# Side-chain swaps in a minibinder against a DUF2141 protein

A lone tryptophan stood out in the binding site of the target, a DUF2141 domain-containing protein from Sphingomonadaceae. The site also held strands bearing aromatic rings and loops rich in basic and nonpolar residues.

Target sequence: MTAKILTKSILAGALALTPSMVAAETCTGTLGGNAVKLTVQATGLRSGDGEVAFTVYADDKKRFLAKGGKLARVRVPARAPVTSACFWLPAGKYAVAQYHDENGDRNFNRTLWAPKEGFGFSNDAPTSIGLPSLDAARFTLPAAGRTLNMAMRYRQ

Starting minibinder, 80 residues: QRRRTREELQTELMRYIHRLIDEVLSREYASDEEFFAAMAEAVRRALARIEALGFDPEEFLLLMIMELIEGYERARRRRQ

Modelled complex:
Amino acid sequence: MTAKILTKSILAGALALTPSMVAAETCTGTLGGNAVKLTVQATGLRSGDGEVAFTVYADDKKRFLAKGGKLARVRVPARAPVTSACFWLPAGKYAVAQYHDENGDRNFNRTLWAPKEGFGFSNDAPTSIGLPSLDAARFTLPAAGRTLNMAMRYRQ
Amino acid sequence: QRRRTREELQTELMRYIHRLIDEVLSREYASDEEFFAAMAEAVRRALARIEALGFDPEEFLLLMIMELIEGYERARRRRQ
Repeated sequence: MTAKILTKSILAGALALTPSMVAAETCTGTLGGNAVKLTVQATGLRSGDGEVAFTVYADDKKRFLAKGGKLARVRVPARAPVTSACFWLPAGKYAVAQYHDENGDRNFNRTLWAPKEGFGFSNDAPTSIGLPSLDAARFTLPAAGRTLNMAMRYRQ
Repeated sequence: QRRRTREELQTELMRYIHRLIDEVLSREYASDEEFFAAMAEAVRRALARIEALGFDPEEFLLLMIMELIEGYERARRRRQ
């Protein structure tokens, strides 16, 4: 019999872990109301070093890439060749940015501006000449949920 | 007189950032430390402009720094 190990379970007092039911999947955001699952998969990672950050933006040109415009954000340990995370969001339209911070440096100060090694957007919107428009990165999250595969692009 | 859209401001900001990148990469540096000092100054100027226009600095500065490091390393290899 293959026993599933509960991922965390903890405080429910003496309540036993519920091994036959995987704990509700932990995604960034609030499950409830009209929330549906967005799964993001960074693909093509060249290493499992460091972290991948995923940032969700609303379908709003004034907020896209704007200060205070990020709806949700998560950092997860990198796994090559694919790194995944998930969000609870209302159905609607969004854009997602990702980057692979191979040395794990989250600090913006000058001495810790280690090069971010990989970068990408939803729809694989091009970044070769700058950051994309919202129109290029926009996608629909339907009521049934969605999984996005987003290529991690590295400079030479 | 016409006010610029956010998309137009984003384009102008990226043009400014590319100009800063070109200024840094047009010089030769005696050491990596000298290059990093020039890069830090360019990043500081870019950051001030990004914030003044109401943009979040993260994506802009990530792209800027990647281009600066890649360009510096490329120039250094050509001189060896």

All structures and outcomes described here were computed from models of the interface, and none was measured. Each candidate made one swap in the binder and was compared with its parent, the best design so far. Only swaps with a predicted gain were carried forward.

## L63I

Leu63, in the binder's third helix, rested against target Gly130 and Leu131. With isoleucine there, predicted affinity was lower, and the binder could not be placed with confidence. Isoleucine branches next to the backbone, which may have suited this helical position poorly.

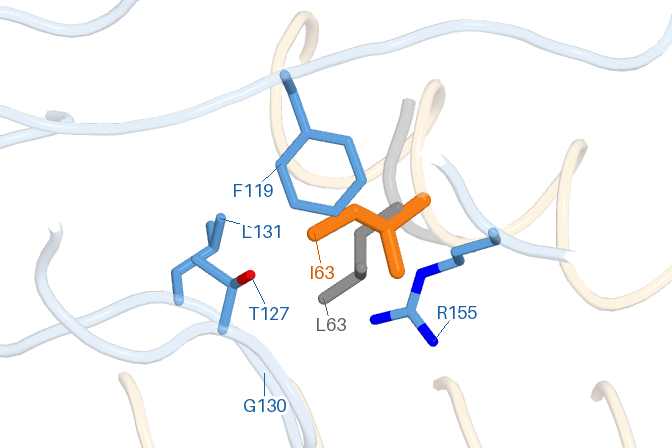
L63I, with the old side chain in gray, the new one in orange, and target residues including Gly130 and Leu131 in blue. These views use one predicted model apiece and draw its polar contacts as dashes; only those that persist from model to model count as bonds in the text.

## E59I

In the same helix, Glu59 hydrogen-bonded to target Tyr57 and lay against that ring, Leu65, Phe119 and Leu131. Isoleucine brought a predicted loss. No reliable complex emerged, perhaps because a shorter, nonpolar side chain could neither reach as far nor form a hydrogen bond.

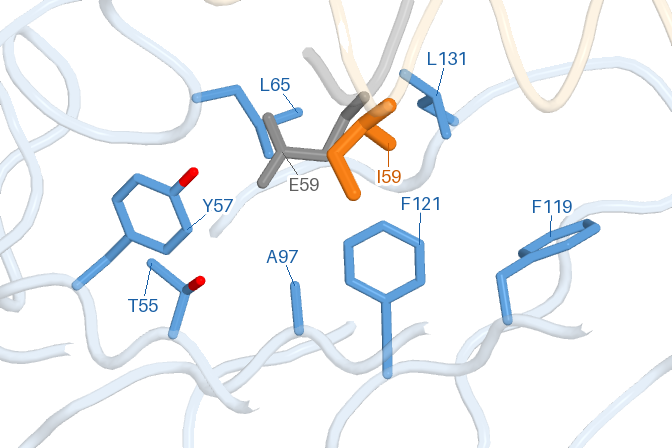
E59I beside target Tyr57, Leu65, Phe119 and Leu131.

## D56P

Binder loop residue Asp56 touched target Ala66, formed a salt bridge with Lys70 and shared a backbone hydrogen bond with Leu65. Proline was predicted to be damaging and left the binding mode uncertain. It lacks both the charge and the backbone amide hydrogen, and could also have distorted the loop.

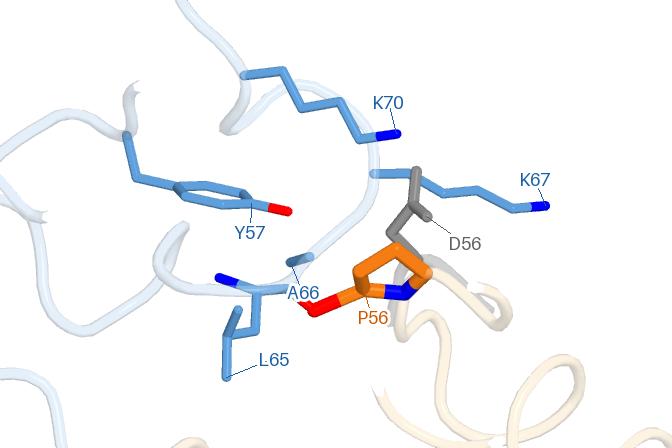
D56P near target Leu65, Ala66 and Lys70.

## E58Q

Glu58, in the binder's third helix, formed salt bridges with target Lys70 and Arg73. Predicted affinity fell with glutamine, and no dependable arrangement was found. Because glutamine is similar in size but neutral, the missing charge was the likely cause.

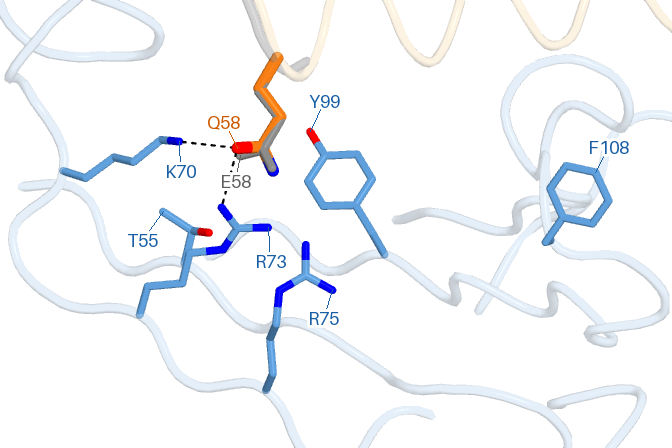
E58Q with target Lys70 and Arg73.

## L62M

Binder Leu62 sat against the rings of target Tyr99 and Phe119. Methionine was predicted to be tolerated, with no advantage, so leucine stayed. The new side chain touched target Tyr99 and Glu117, while binder Leu63 picked up Phe119 and some other packing was lost. These shifts may have balanced out.

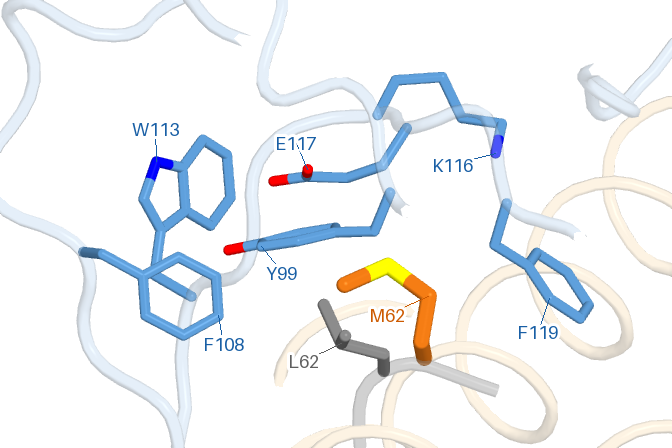
L62M among target Tyr99, Glu117 and Phe119.

## Q10F

From the binder's first helix, Gln10 hydrogen-bonded to the backbone of target Leu131 and Pro132. The swap to phenylalanine gave a predicted loss, without a trustworthy model of the complex. A bulky ring with no donor or acceptor was probably a poor partner for that backbone.

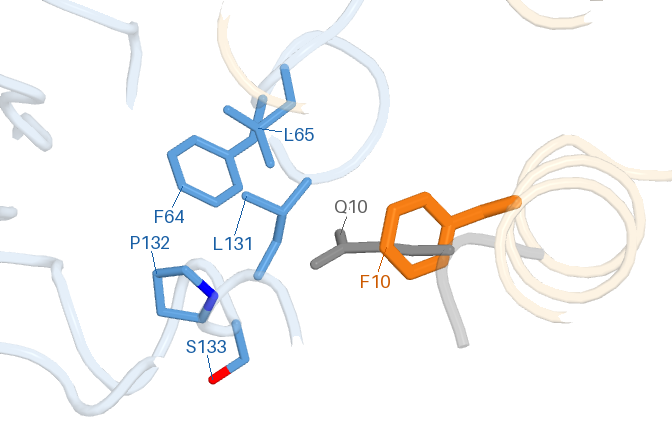
Q10F beside target Leu131 and Pro132.

## A40E

Ala40, in the binder's second helix, had no consistent contact with the target. Glutamate left predicted affinity essentially unchanged and was not kept. It found no steady partner either, suggesting a position outside the interface, although contact with target Phe119 passed from binder Glu59 to Leu63.

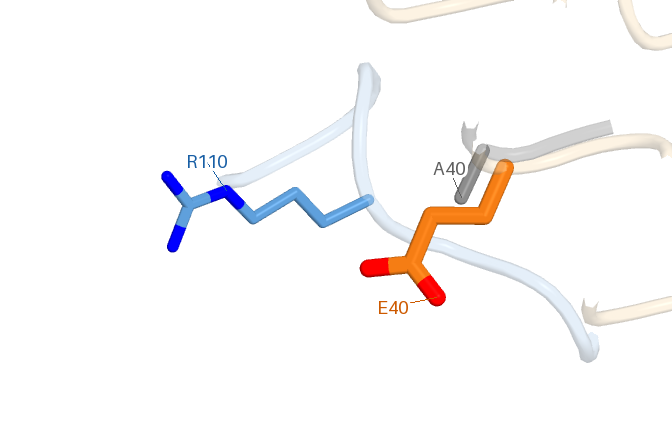
A40E with target Arg110.

## L62D

Aspartate next replaced binder Leu62, the neighbor of target Tyr99 and Phe119. Predicted affinity was lower, and the binder's placement became uncertain. Together with the methionine result, this suggested that the aromatic patch accepted different nonpolar shapes more readily than a short, charged group.

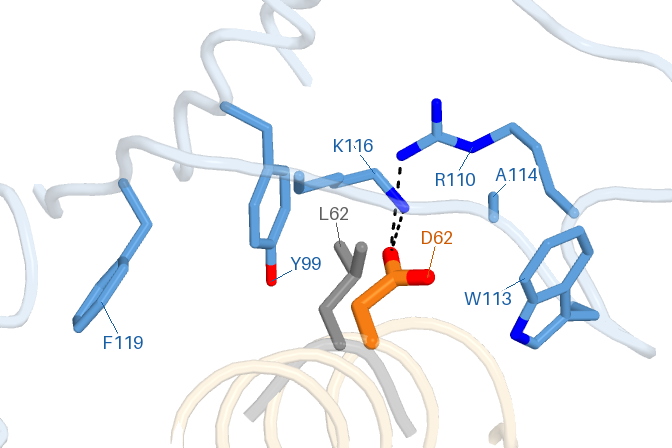
L62D near target Tyr99 and Phe119.

## L63Y

Tyrosine took the place of binder Leu63, which lay against target Gly130 and Leu131. The result was a predicted gain, making this candidate the best design so far.

Tyr63 touched target Gly130, while binder Glu59 lost target Phe119 and binder Ile69 lost target Pro115. These contacts did not explain the gain. Possibly a flat ring covered the glycine backbone better than leucine or isoleucine could.

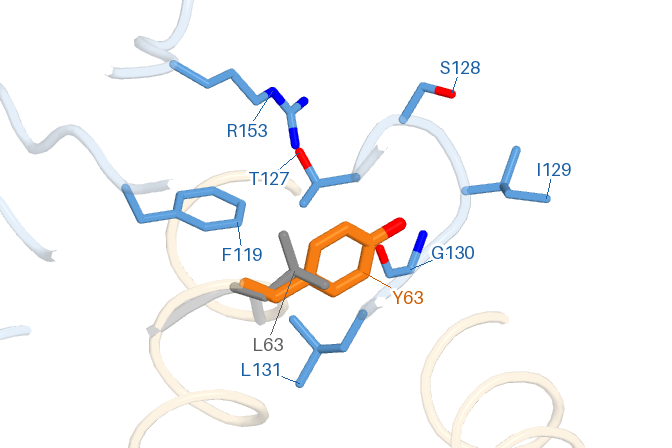
L63Y with target Phe119, Ile129, Gly130 and Leu131.

## E58H

Histidine replaced binder Glu58, the acidic partner of target Lys70 and Arg73. The predicted loss was large, and no convincing bound structure resulted. Like glutamine, histidine offers no negative charge, which strengthened the inference that these basic residues favored an acid.

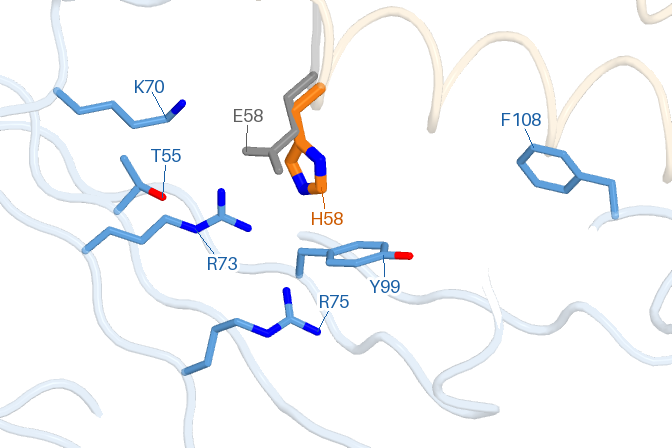
E58H beside target Lys70 and Arg73.

## F55I

Phe55, in the binder's loop, leaned on target Leu65. Isoleucine was predicted to be severely damaging, leaving the complex poorly defined. Nonpolar character alone was apparently insufficient without the ring's size and shape.

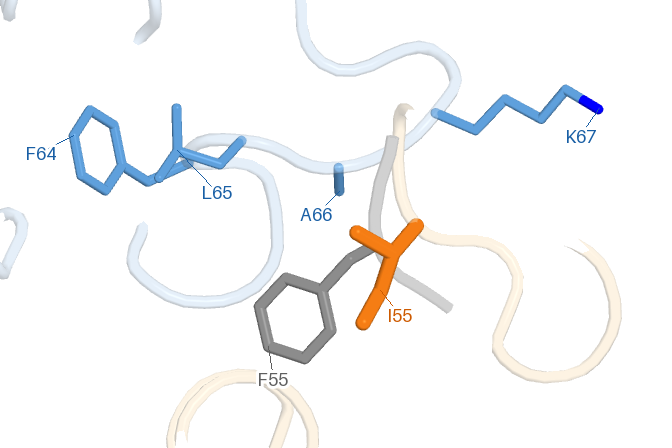
F55I near target Phe64 and Leu65.

## R6K

Arg6, in the binder's first helix, lay alongside target Lys62. Predicted affinity was higher with lysine, and the swap joined L63Y in the best design so far.

Lys6 touched both Lys62 and Ala66 of the target. Elsewhere, binder Glu59 gained target Ala97 and Phe121, and binder Tyr63 gained target Ile129, while binder His18 and Met66 lost packing. The slimmer lysine may have let the binder settle more favorably against the loop.

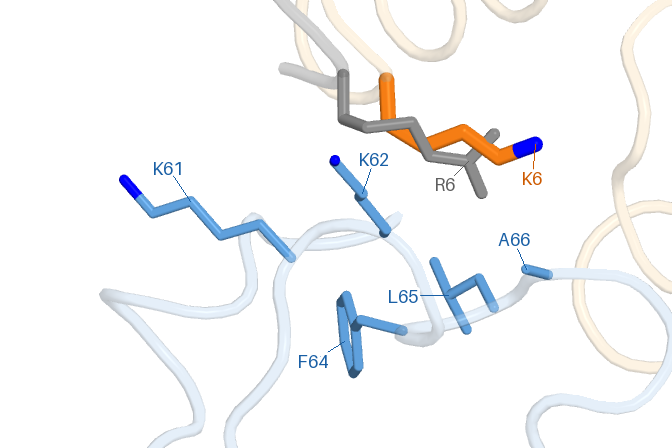
R6K with target Lys62 and Ala66.

## E7Q

Binder Glu7 formed a salt bridge with target Lys61 but also lay near the like charge of target Asp135. Neutral glutamine produced a predicted loss.

Gln7 touched target Ser133 instead. The binder's third helix gained some packing, but its Glu73 lost a salt bridge to target Arg155. The attraction to Lys61 had probably outweighed any repulsion.

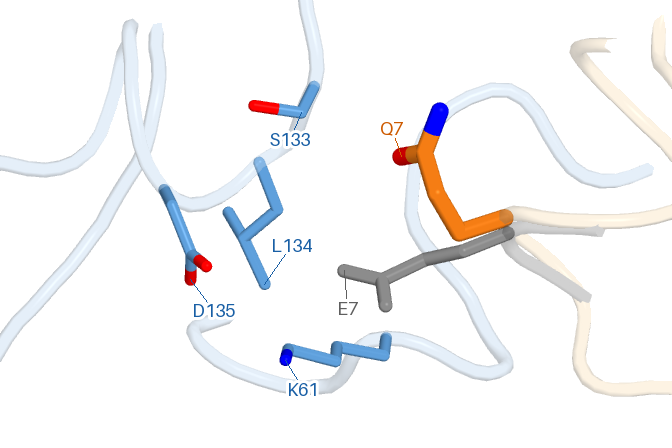
E7Q among target Lys61, Ser133 and Asp135.

## L62M alongside R6K + L63Y

In the best design so far, binder Leu62 rested on target Tyr99. Methionine again made no appreciable difference to predicted affinity and was set aside. It reached target Tyr99, Lys116 and Phe119, while binder Met39 gained target Trp113 and binder Glu59 lost target Ala97. Either nonpolar side chain seemed adequate.

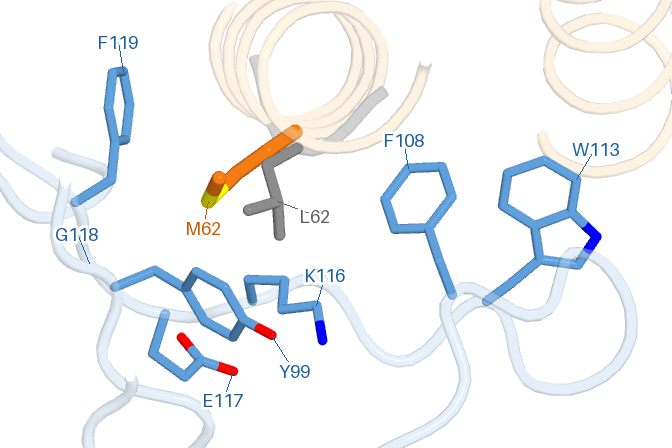
L62M beside target Tyr99, Lys116 and Phe119.

## E67P

Glu67, in the binder's third helix, paired with the opposite charge of target Arg153. Proline was predicted to be tolerated, though it brought no gain and was not kept. Pro67 had no lasting target contact, and binder Tyr63 lost target Phe119. The contacts left this tolerance unexplained, especially as proline usually disrupts helices.

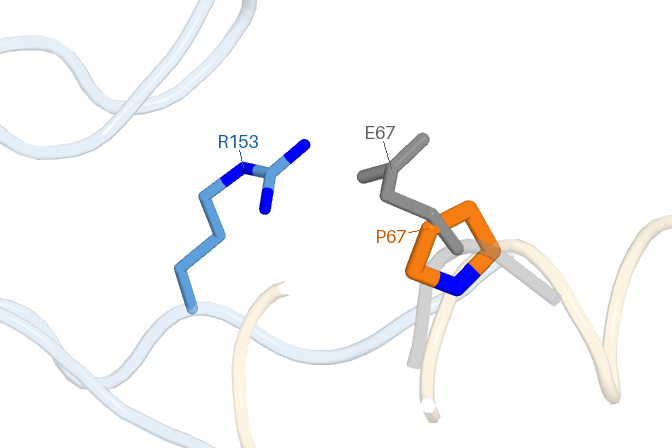
E67P with target Arg153.

## F60I

Binder Phe60 spanned target Leu65 and Leu131 from the third helix. With isoleucine, predicted affinity was far lower. Ile60 only grazed Leu131, and binder Met14 lost contact with target Gly130. The smaller side chain seemed unable to bridge the two target loops.

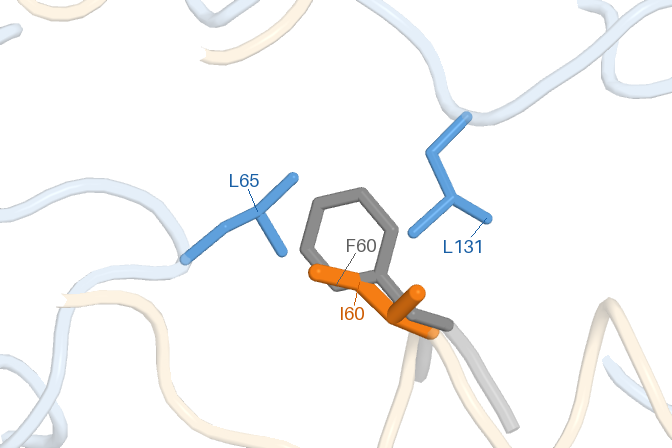
F60I near target Leu65 and Leu131.

## F55Y

Tyrosine added a hydroxyl to binder Phe55, whose ring met target Leu65. This swap was predicted to be damaging. Tyr55 still touched Leu65, while binder Lys6 shifted from target Ala66 to Lys61. The contacts gave no clear cause, though the hydroxyl may have been awkward to accommodate.

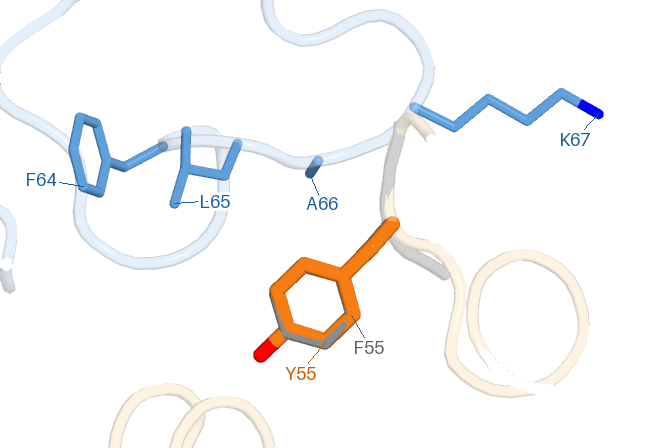
F55Y beside target Leu65 and Ala66.

## E59Y

Binder Glu59 hydrogen-bonded to target Tyr57 and touched Leu65, Ala97, Phe121 and Leu131. Tyrosine was predicted to be strongly advantageous and was kept.

Tyr59 hydrogen-bonded to target Thr55 and the backbone of Ala97, nestling against both residues as well as Gln98, Tyr99 and Phe121. Binder Glu70 lost its packing against target Gln156. The gain probably came from combining a broad ring that fitted the strands with a polar tip, neither of which isoleucine had offered.

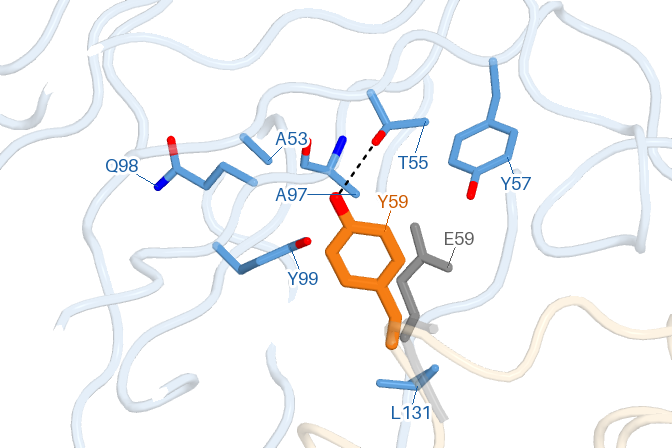
E59Y among target Thr55, Ala97, Gln98 and Tyr99.

## R6K + E59Y + L63Y

The best design overall carried R6K + E59Y + L63Y. Its interface was modelled with confidence, and its predicted affinity was far higher than that of the start.

Final sequence: QRRRTKEELQTELMRYIHRLIDEVLSREYASDEEFFAAMAEAVRRALARIEALGFDPEYFLLYMIMELIEGYERARRRRQ

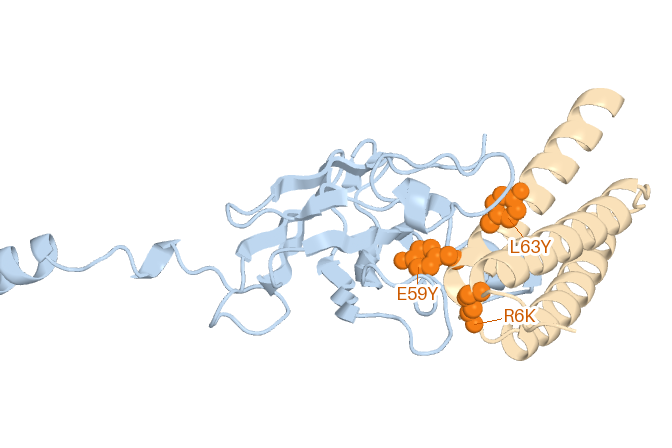
The final complex, with the target in pale blue, the binder in pale orange, and the side chains changed by R6K + E59Y + L63Y as orange spheres.

## What the predictions favored

The predictions favored an aromatic center on the binder: Phe55 on target Leu65, Phe60 across target Leu65 and Leu131, and Tyr59 against the target's strands. Binder Tyr63 completed it, covering target Phe119 and Ile129 through Leu131 in the final model and hydrogen-bonding to the backbone of Gly130.

Around that center, they favored acids at binder positions 7, 56 and 58, facing target Lys61, Lys70 and Arg73. Binder position 10 suited glutamine for backbone hydrogen bonding, position 6 preferred lysine to arginine, and position 62 accepted leucine or methionine. Positions 40 and 67 each tolerated the one swap tried.

The binder changes to avoid, as modelled, were isoleucine at 55, 59, 60 or 63, loss of the negative charge at 7 or 58, proline at 56, phenylalanine at 10, aspartate at 62 and tyrosine at 55.